# Fitting an antibody Fv to a J domain

A lone glutamate was the only acidic residue in the binding site on this amniote J domain-containing protein, a mostly helical surface rich in aromatic and basic side chains.

Target: MVNYYEVLGVSRSASADDIKKAYRQLALKVHPDKNPGNPEAAEKKFVEISKALTYTYFFPISWALT

Starting Fv: VH: QVQLVQSGAEVKKPGSSVKVSCKASGGSIRYYTISWVRQAPGQGLEWMGWIIRLPGMENYAQKFQGRVIITADESSNTAYMELNSLKSEDTAVYYCAKAPNWRDDLDPDILITVFDIWGQGTMVTVSS VL: DIVLTQTPLSLPVSLGDQASISCRSSQSFVDSYGKTLLHWYLQKPGQSPKLLIYKVSNRASGVPDRFSGSGSGTDFTLKISRVEAEDLGVYFCSQFSYGGRITFGAGTKLELK

This is the structural model for those sequences.
Amino acid sequence: MVNYYEVLGVSRSASADDIKKAYRQLALKVHPDKNPGNPEAAEKKFVEISKALTYTYFFPISWALT
Amino acid sequence: QVQLVQSGAEVKKPGSSVKVSCKASGGSIRYYTISWVRQAPGQGLEWMGWIIRLPGMENYAQKFQGRVIITADESSNTAYMELNSLKSEDTAVYYCAKAPNWRDDLDPDILITVFDIWGQGTMVTVSS
Amino acid sequence: DIVLTQTPLSLPVSLGDQASISCRSSQSFVDSYGKTLLHWYLQKPGQSPKLLIYKVSNRASGVPDRFSGSGSGTDFTLKISRVEAEDLGVYFCSQFSYGGRITFGAGTKLELK
């Protein structure tokens, strides 16, 4: 089972604001402008953090366990 | 200036299927949440489902689970909604609508839940 | 699924009137970190819906400041301080709910007396 809170680098008790802040910081790191030499790795990381946002913020743990 | 352009009106018989297209311009469908919403004549809005190509997810309203298939094709920059086993009650205008771009908008609160651009609508008439 | 009940279903007005439209949800949206993801759309005659207010009270780009949204818990309100002819049409509230699903209210038709 993927721990989406670990993917974002926050605790399972993280606030909504902490989750959003973590997502924003990670999304900026994987932006194409920051990763021109390795776009495939940047895109893979973007997919990973987008899934993590989805299952921690939009569909929190109770949904992800079903 | 993103635009969503839908396929033309269709007339269908009960029991058949319809597949409505929604072509995006001014941005890549890869990063949009695309929802499908229908409106029967003289009635309100009814959400059918959404798709996100990245991270590769879809979700459907319970009413349509098992009858609707929402897909997206990056090569043509087009989303599709297919509704099967049509009944006269499915006569409606079908809209596609997008949420803000996942790569450009860093506010998670708007990435799925807000429909900022809508297609022009596609009338689907189901009559015997 | 969450049911959104809009009142009134029809709201006849004269131009320049203040108008108030209610949206009530069947249950509180408390399991999304205390966020209320309630939005308002306006559908003018013969047109697609257009985003008006997002997250209860935030006006979308280009929406005049005579529109305001408020509310919490299960009760939400859209107000128009002075109705203009361009404001006529059907207003829908929407809510993002548990399980990643979206529901709409039945609509409130703002029309001339």

All structures were computer models, and every binding outcome was predicted from them rather than measured. H: and L: mark the antibody's heavy and light chains, each numbered sequentially, and unprefixed residues belong to the target.

At the start, H:R30, H:Y31 and H:R103 surrounded that glutamate, E43. CDR-H2 lay along the helix from V47 to F59, CDR-H3 reached across to K20 and Y23, and the light chain touched Y57, F58 and P60. This design was the first lead.

## Mutant 1

H:D107->E + H:P108->D lowered predicted affinity. In CDR-H3, H:D107 had made no steady contact, while H:P108 had rested against K20, Y23, L53 and Y57. The mutant could not be placed reliably, so any explanation is tentative, but a carboxylate probably suited that largely nonpolar patch poorly.

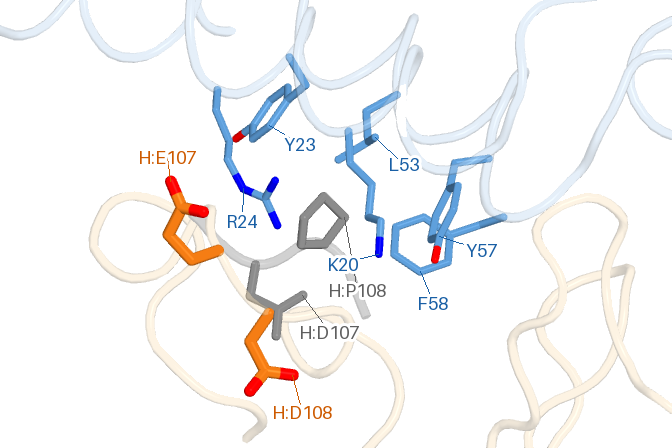
H:P108->D + H:D107->E overlaid on the earlier pose near K20, Y23, L53 and Y57, with old side chains gray, new ones orange and target residues blue. Only one of the repeated predictions is pictured each time, with dashes for its possible hydrogen bonds; the text counts only contacts that most of the models share.

## Mutant 2

Predicted affinity also fell with H:P108->M + H:L111->F. Methionine reached R24 but lost Y57, and phenylalanine, like the leucine before it, only grazed the target. The pose shifted, and H:W102 left S50 and L53. Extra bulk or the loss of proline's rigidity may have disturbed CDR-H3.

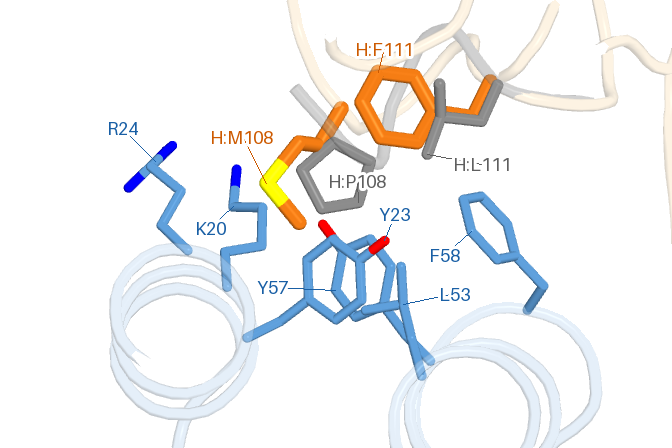
H:P108->M + H:L111->F beside Y23, R24, L53 and Y57.

## Mutant 3

With L:Y33->W + L:F96->R, predicted affinity dropped. The larger CDR-L1 ring kept Y57 and P60 and added A16 and T56. In CDR-L3, however, arginine only brushed F58, where phenylalanine had packed, and H:W102 lost L53. A charge beside F58 may have outweighed the added contact.

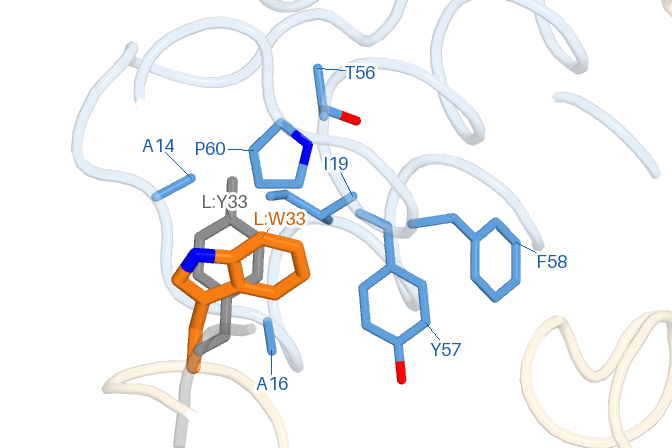
L:Y33->W among A16, T56, Y57 and P60.

## Mutant 4

H:R103->I + L:G99->D reduced predicted affinity. Isoleucine kept arginine's packing on P32 and F46 and added H31, including a backbone hydrogen bond, but gave up the salt bridge to E43. The aspartate remained at the fringe of F59. Either the lost ion pair or an acid near that ring could have been responsible.

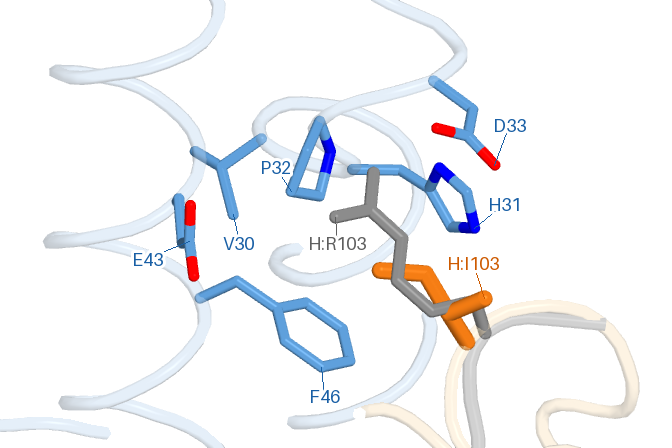
H:R103->I beside H31, P32, E43 and F46.

## Mutant 5

Predicted affinity rose with H:M57->Q + L:S32->K, which became the current lead. In CDR-H2, methionine had covered T54, Y55 and F59. Glutamine kept F59 and hydrogen-bonded to Y55, while the new CDR-L1 lysine just reached A16, where serine had had no steady partner. H:L54 gained F46 and H:W50 lost F59. Neither substitution could be credited alone.

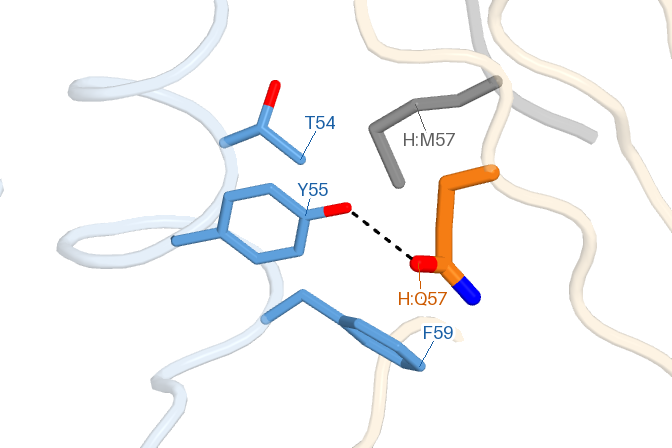
H:M57->Q next to T54, Y55 and F59.

## Mutant 6

H:Q57->M + H:R103->Y sent predicted affinity down. Methionine traded the Y55 hydrogen bond for its earlier packing. Tyrosine lay against H31, P32 and F46 without the salt bridge, and H:Y31 also stopped packing on E43. Weaker engagement of the glutamate was one possible cost.

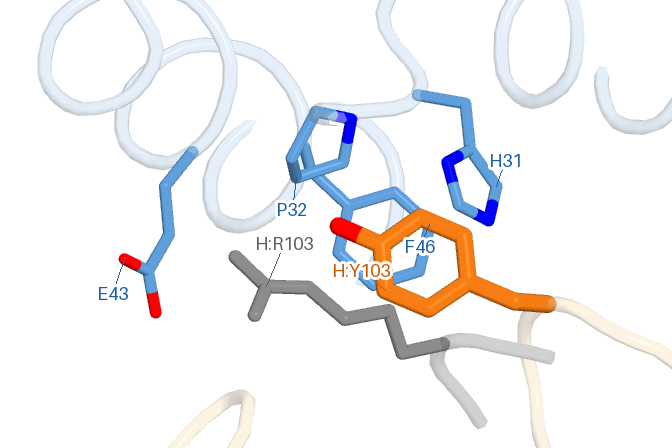
H:R103->Y with H31, P32, E43 and F46.

## Mutant 7

For H:R103->Y + L:F96->L, predicted affinity again fell. Tyrosine packed as in mutant 6, and leucine made only glancing contact with F58. Although L:Y33 gained A16, I19 and a hydrogen bond to the T56 backbone, H:Y31 lost E43 and F46, and H:Q57 lost F59. The interface seemed to have loosened in several places.

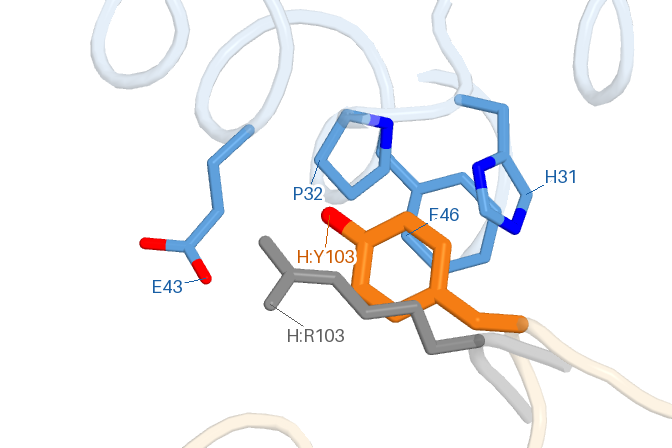
H:R103->Y near H31, P32, E43 and F46.

## Mutant 8

H:P55->L + H:R103->Y raised predicted affinity and became the current lead. In CDR-H2, proline had touched K51, T54 and Y55, whereas leucine lay further back along the helix, on V47, S50 and K51. Tyrosine packed on H31, P32 and F46, now with a backbone hydrogen bond to H31. H:L54 picked up E43 as H:Y31 let go, and H:Q57 moved its hydrogen bond to T54.

Since tyrosine had featured in two losses, leucine probably helped, either by covering the nonpolar V47 or by letting the neighboring loops settle.

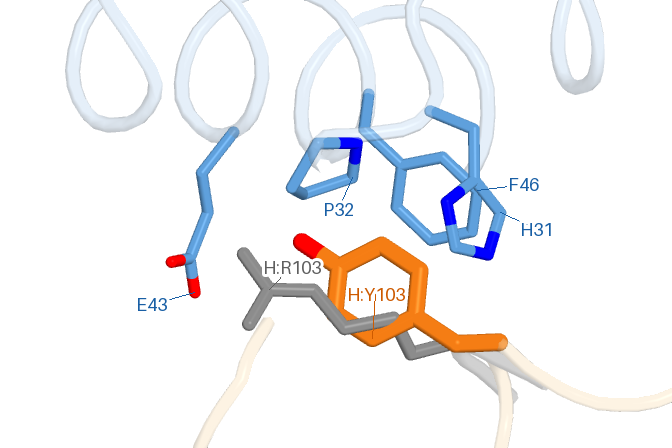
H:R103->Y against H31, P32, E43 and F46.

## Mutant 9

Predicted affinity was essentially unchanged by H:Q57->M + H:A99->G. Methionine exchanged the T54 hydrogen bond for packing on T54 and Y55, apparently an even trade. Position H:99, at the base of CDR-H3, had no steady contact in either form. The current lead stayed.

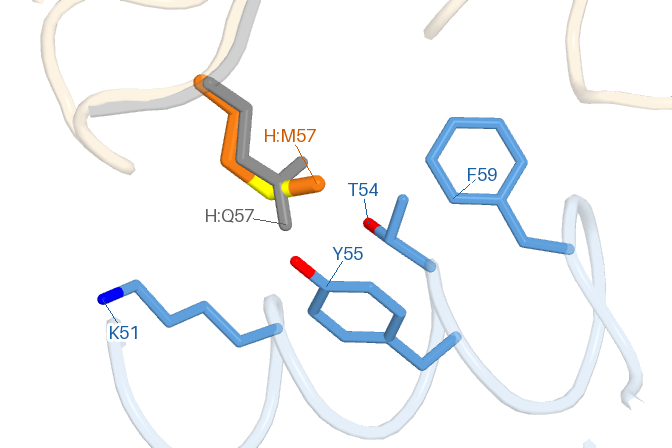
H:Q57->M alongside T54, Y55 and F59.

## Mutant 10

H:Q57->M + L:F96->L increased predicted affinity, giving a new lead. Methionine covered T54, Y55 and F59 in place of glutamine's hydrogen bond. Leucine packed on F58 as phenylalanine had, and L:G100 gained a backbone-to-backbone hydrogen bond with F58. The smaller side chain may have let CDR-L3 approach more closely. Both substitutions had appeared in losing mutants, so any benefit seemed to depend on context.

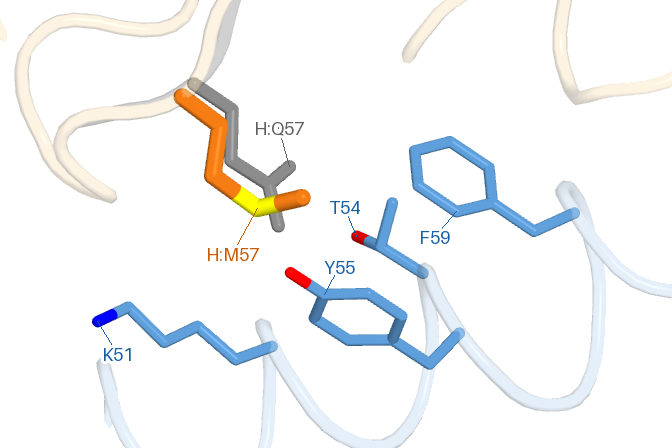
H:Q57->M facing T54, Y55 and F59.

## Mutant 11

Predicted affinity declined with H:D105->Y + H:P108->Y. H:D105 had formed a backbone hydrogen bond with R24, but its replacement found no steady partner. H:Y108 kept Y23 and L53 and reached R24, while losing K20 and Y57. H:L106 also lost its hydrogen bond to R24, suggesting that the two rings unsettled CDR-H3.

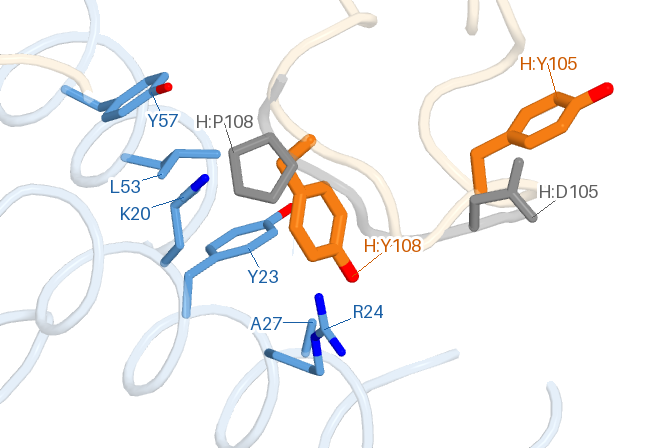
H:P108->Y + H:D105->Y around K20, Y23, R24 and Y57.

## Mutant 12

H:W102->N + H:I112->M made predicted affinity fall sharply. Tryptophan had packed on S50 and L53, while the small, polar asparagine merely skimmed Y23 and F46. Methionine preserved isoleucine's contact with F58, so losing the large CDR-H3 ring was the likelier cause.

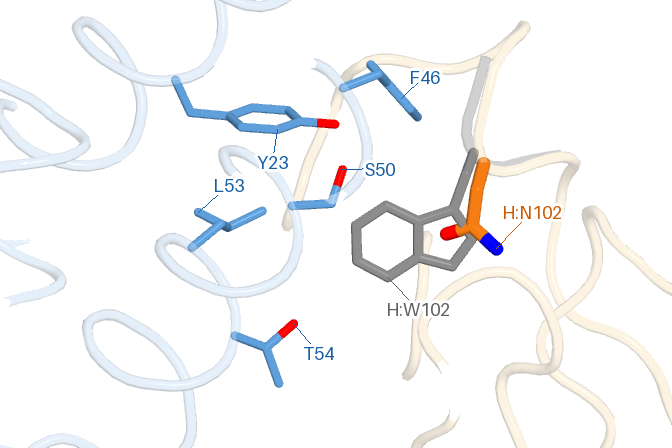
H:W102->N among Y23, F46, S50 and L53.

## Mutant 13

H:S28->T + L:V56->A left predicted affinity about level, and the current lead was kept. Neither position, in CDR-H1 and CDR-L2 respectively, contacted the target steadily before or after, which fitted the outcome.

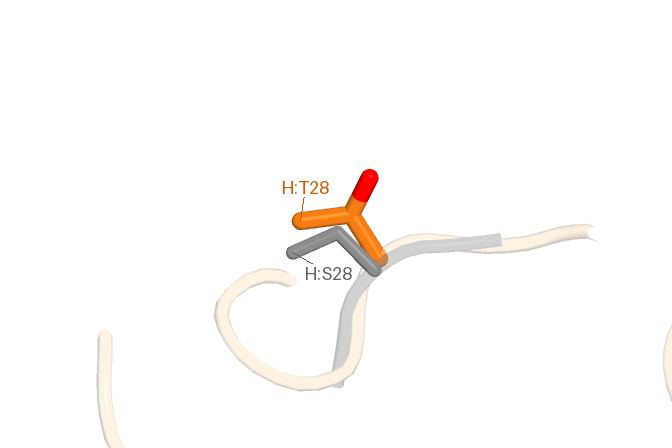
H:S28->T, with no target residue near enough to draw.

## Mutant 14

Predicted affinity went down with H:N59->G + H:Y103->F. In the current lead, H:Y103 also packed on E43 and hydrogen-bonded to it. Phenylalanine kept the packing and the backbone bond to H31 but lacked the hydroxyl for E43. Glycine removed a faint contact with F59, and the pose shifted. The hydroxyl probably mattered, though a more flexible CDR-H2 could have contributed.

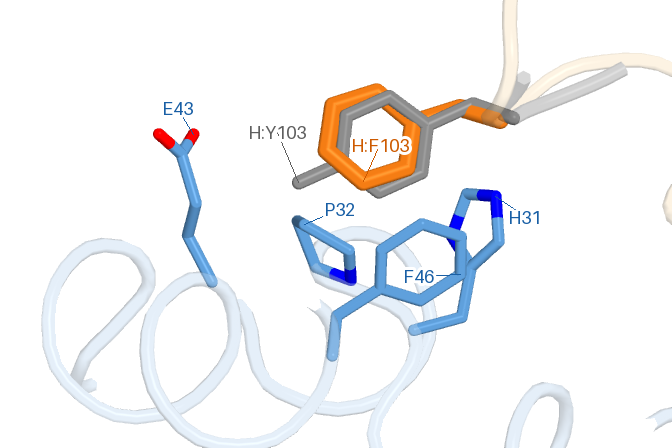
H:Y103->F beside H31, P32, E43 and F46.

## Mutant 15

A steep fall in predicted affinity followed H:R30->K + H:L55->A. Lysine retained the CDR-H1 salt bridge to E43. Alanine touched K51 and T54 instead of leucine's V47 and S50, the pose moved, and H:L54 lost E43 and V47. As in mutant 8, this pointed to the value of a larger nonpolar side chain at H:55.

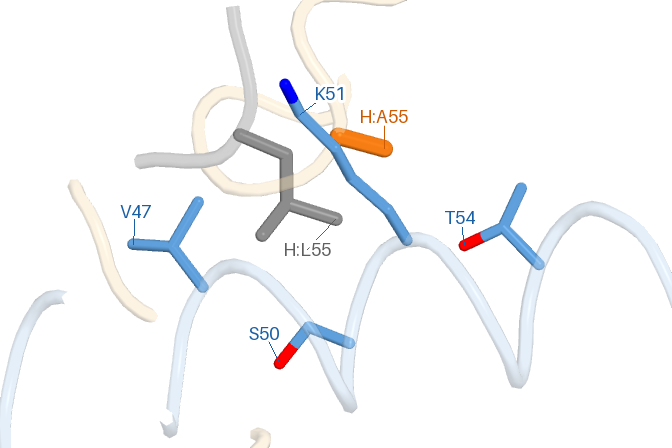
H:L55->A near V47, S50, K51 and T54.

## The best design

Mutant 10 was best overall, with a confidently modelled interface and much higher predicted affinity than the start. It carried H:P55->L + H:R103->Y + L:S32->K + L:F96->L, with H:57 back to methionine.

Final Fv: VH: QVQLVQSGAEVKKPGSSVKVSCKASGGSIRYYTISWVRQAPGQGLEWMGWIIRLLGMENYAQKFQGRVIITADESSNTAYMELNSLKSEDTAVYYCAKAPNWYDDLDPDILITVFDIWGQGTMVTVSS VL: DIVLTQTPLSLPVSLGDQASISCRSSQSFVDKYGKTLLHWYLQKPGQSPKLLIYKVSNRASGVPDRFSGSGSGTDFTLKISRVEAEDLGVYFCSQLSYGGRITFGAGTKLELK

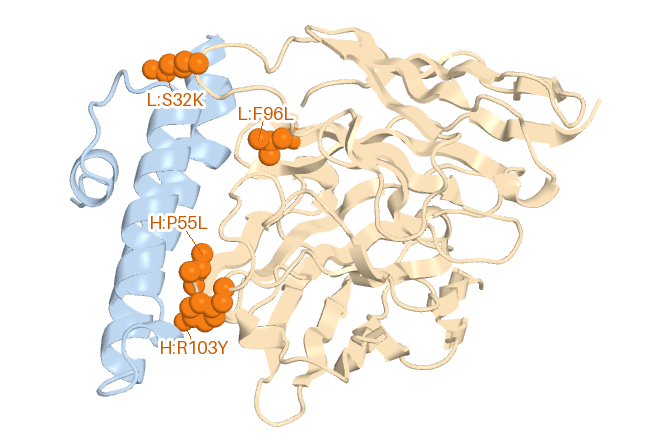
The final complex, with the target pale blue, the binder pale orange and side chains changed from the start as orange spheres.

## What this target wanted

Around E43, the predictions favored a positive charge at H:30 and a tyrosine at H:103 that could both hydrogen-bond to the glutamate and cover P32 and F46, although that tyrosine succeeded only alongside H:L55. Along the helix, they favored nonpolar cover from H:L54, H:L55 and the large ring of H:W102, while H:57 accepted methionine or glutamine.

The best model also kept compact H:P108 against Y23, L53 and Y57, acidic H:D109 paired with K20, and backbone bonds from H:D105 and H:L106 to R24. F58 took aliphatic packing from H:I112 and L:L96 plus a backbone bond from L:G100. At the edge, L:K32 bonded to the backbone of R12 and A16, and L:Y33 packed on Y57 and I61.

Although every substitution was tested in a pair, the predictions argued against charge or bulk at H:108, small residues at H:55 or H:102, arginine facing F58, and removing the H:103 hydroxyl.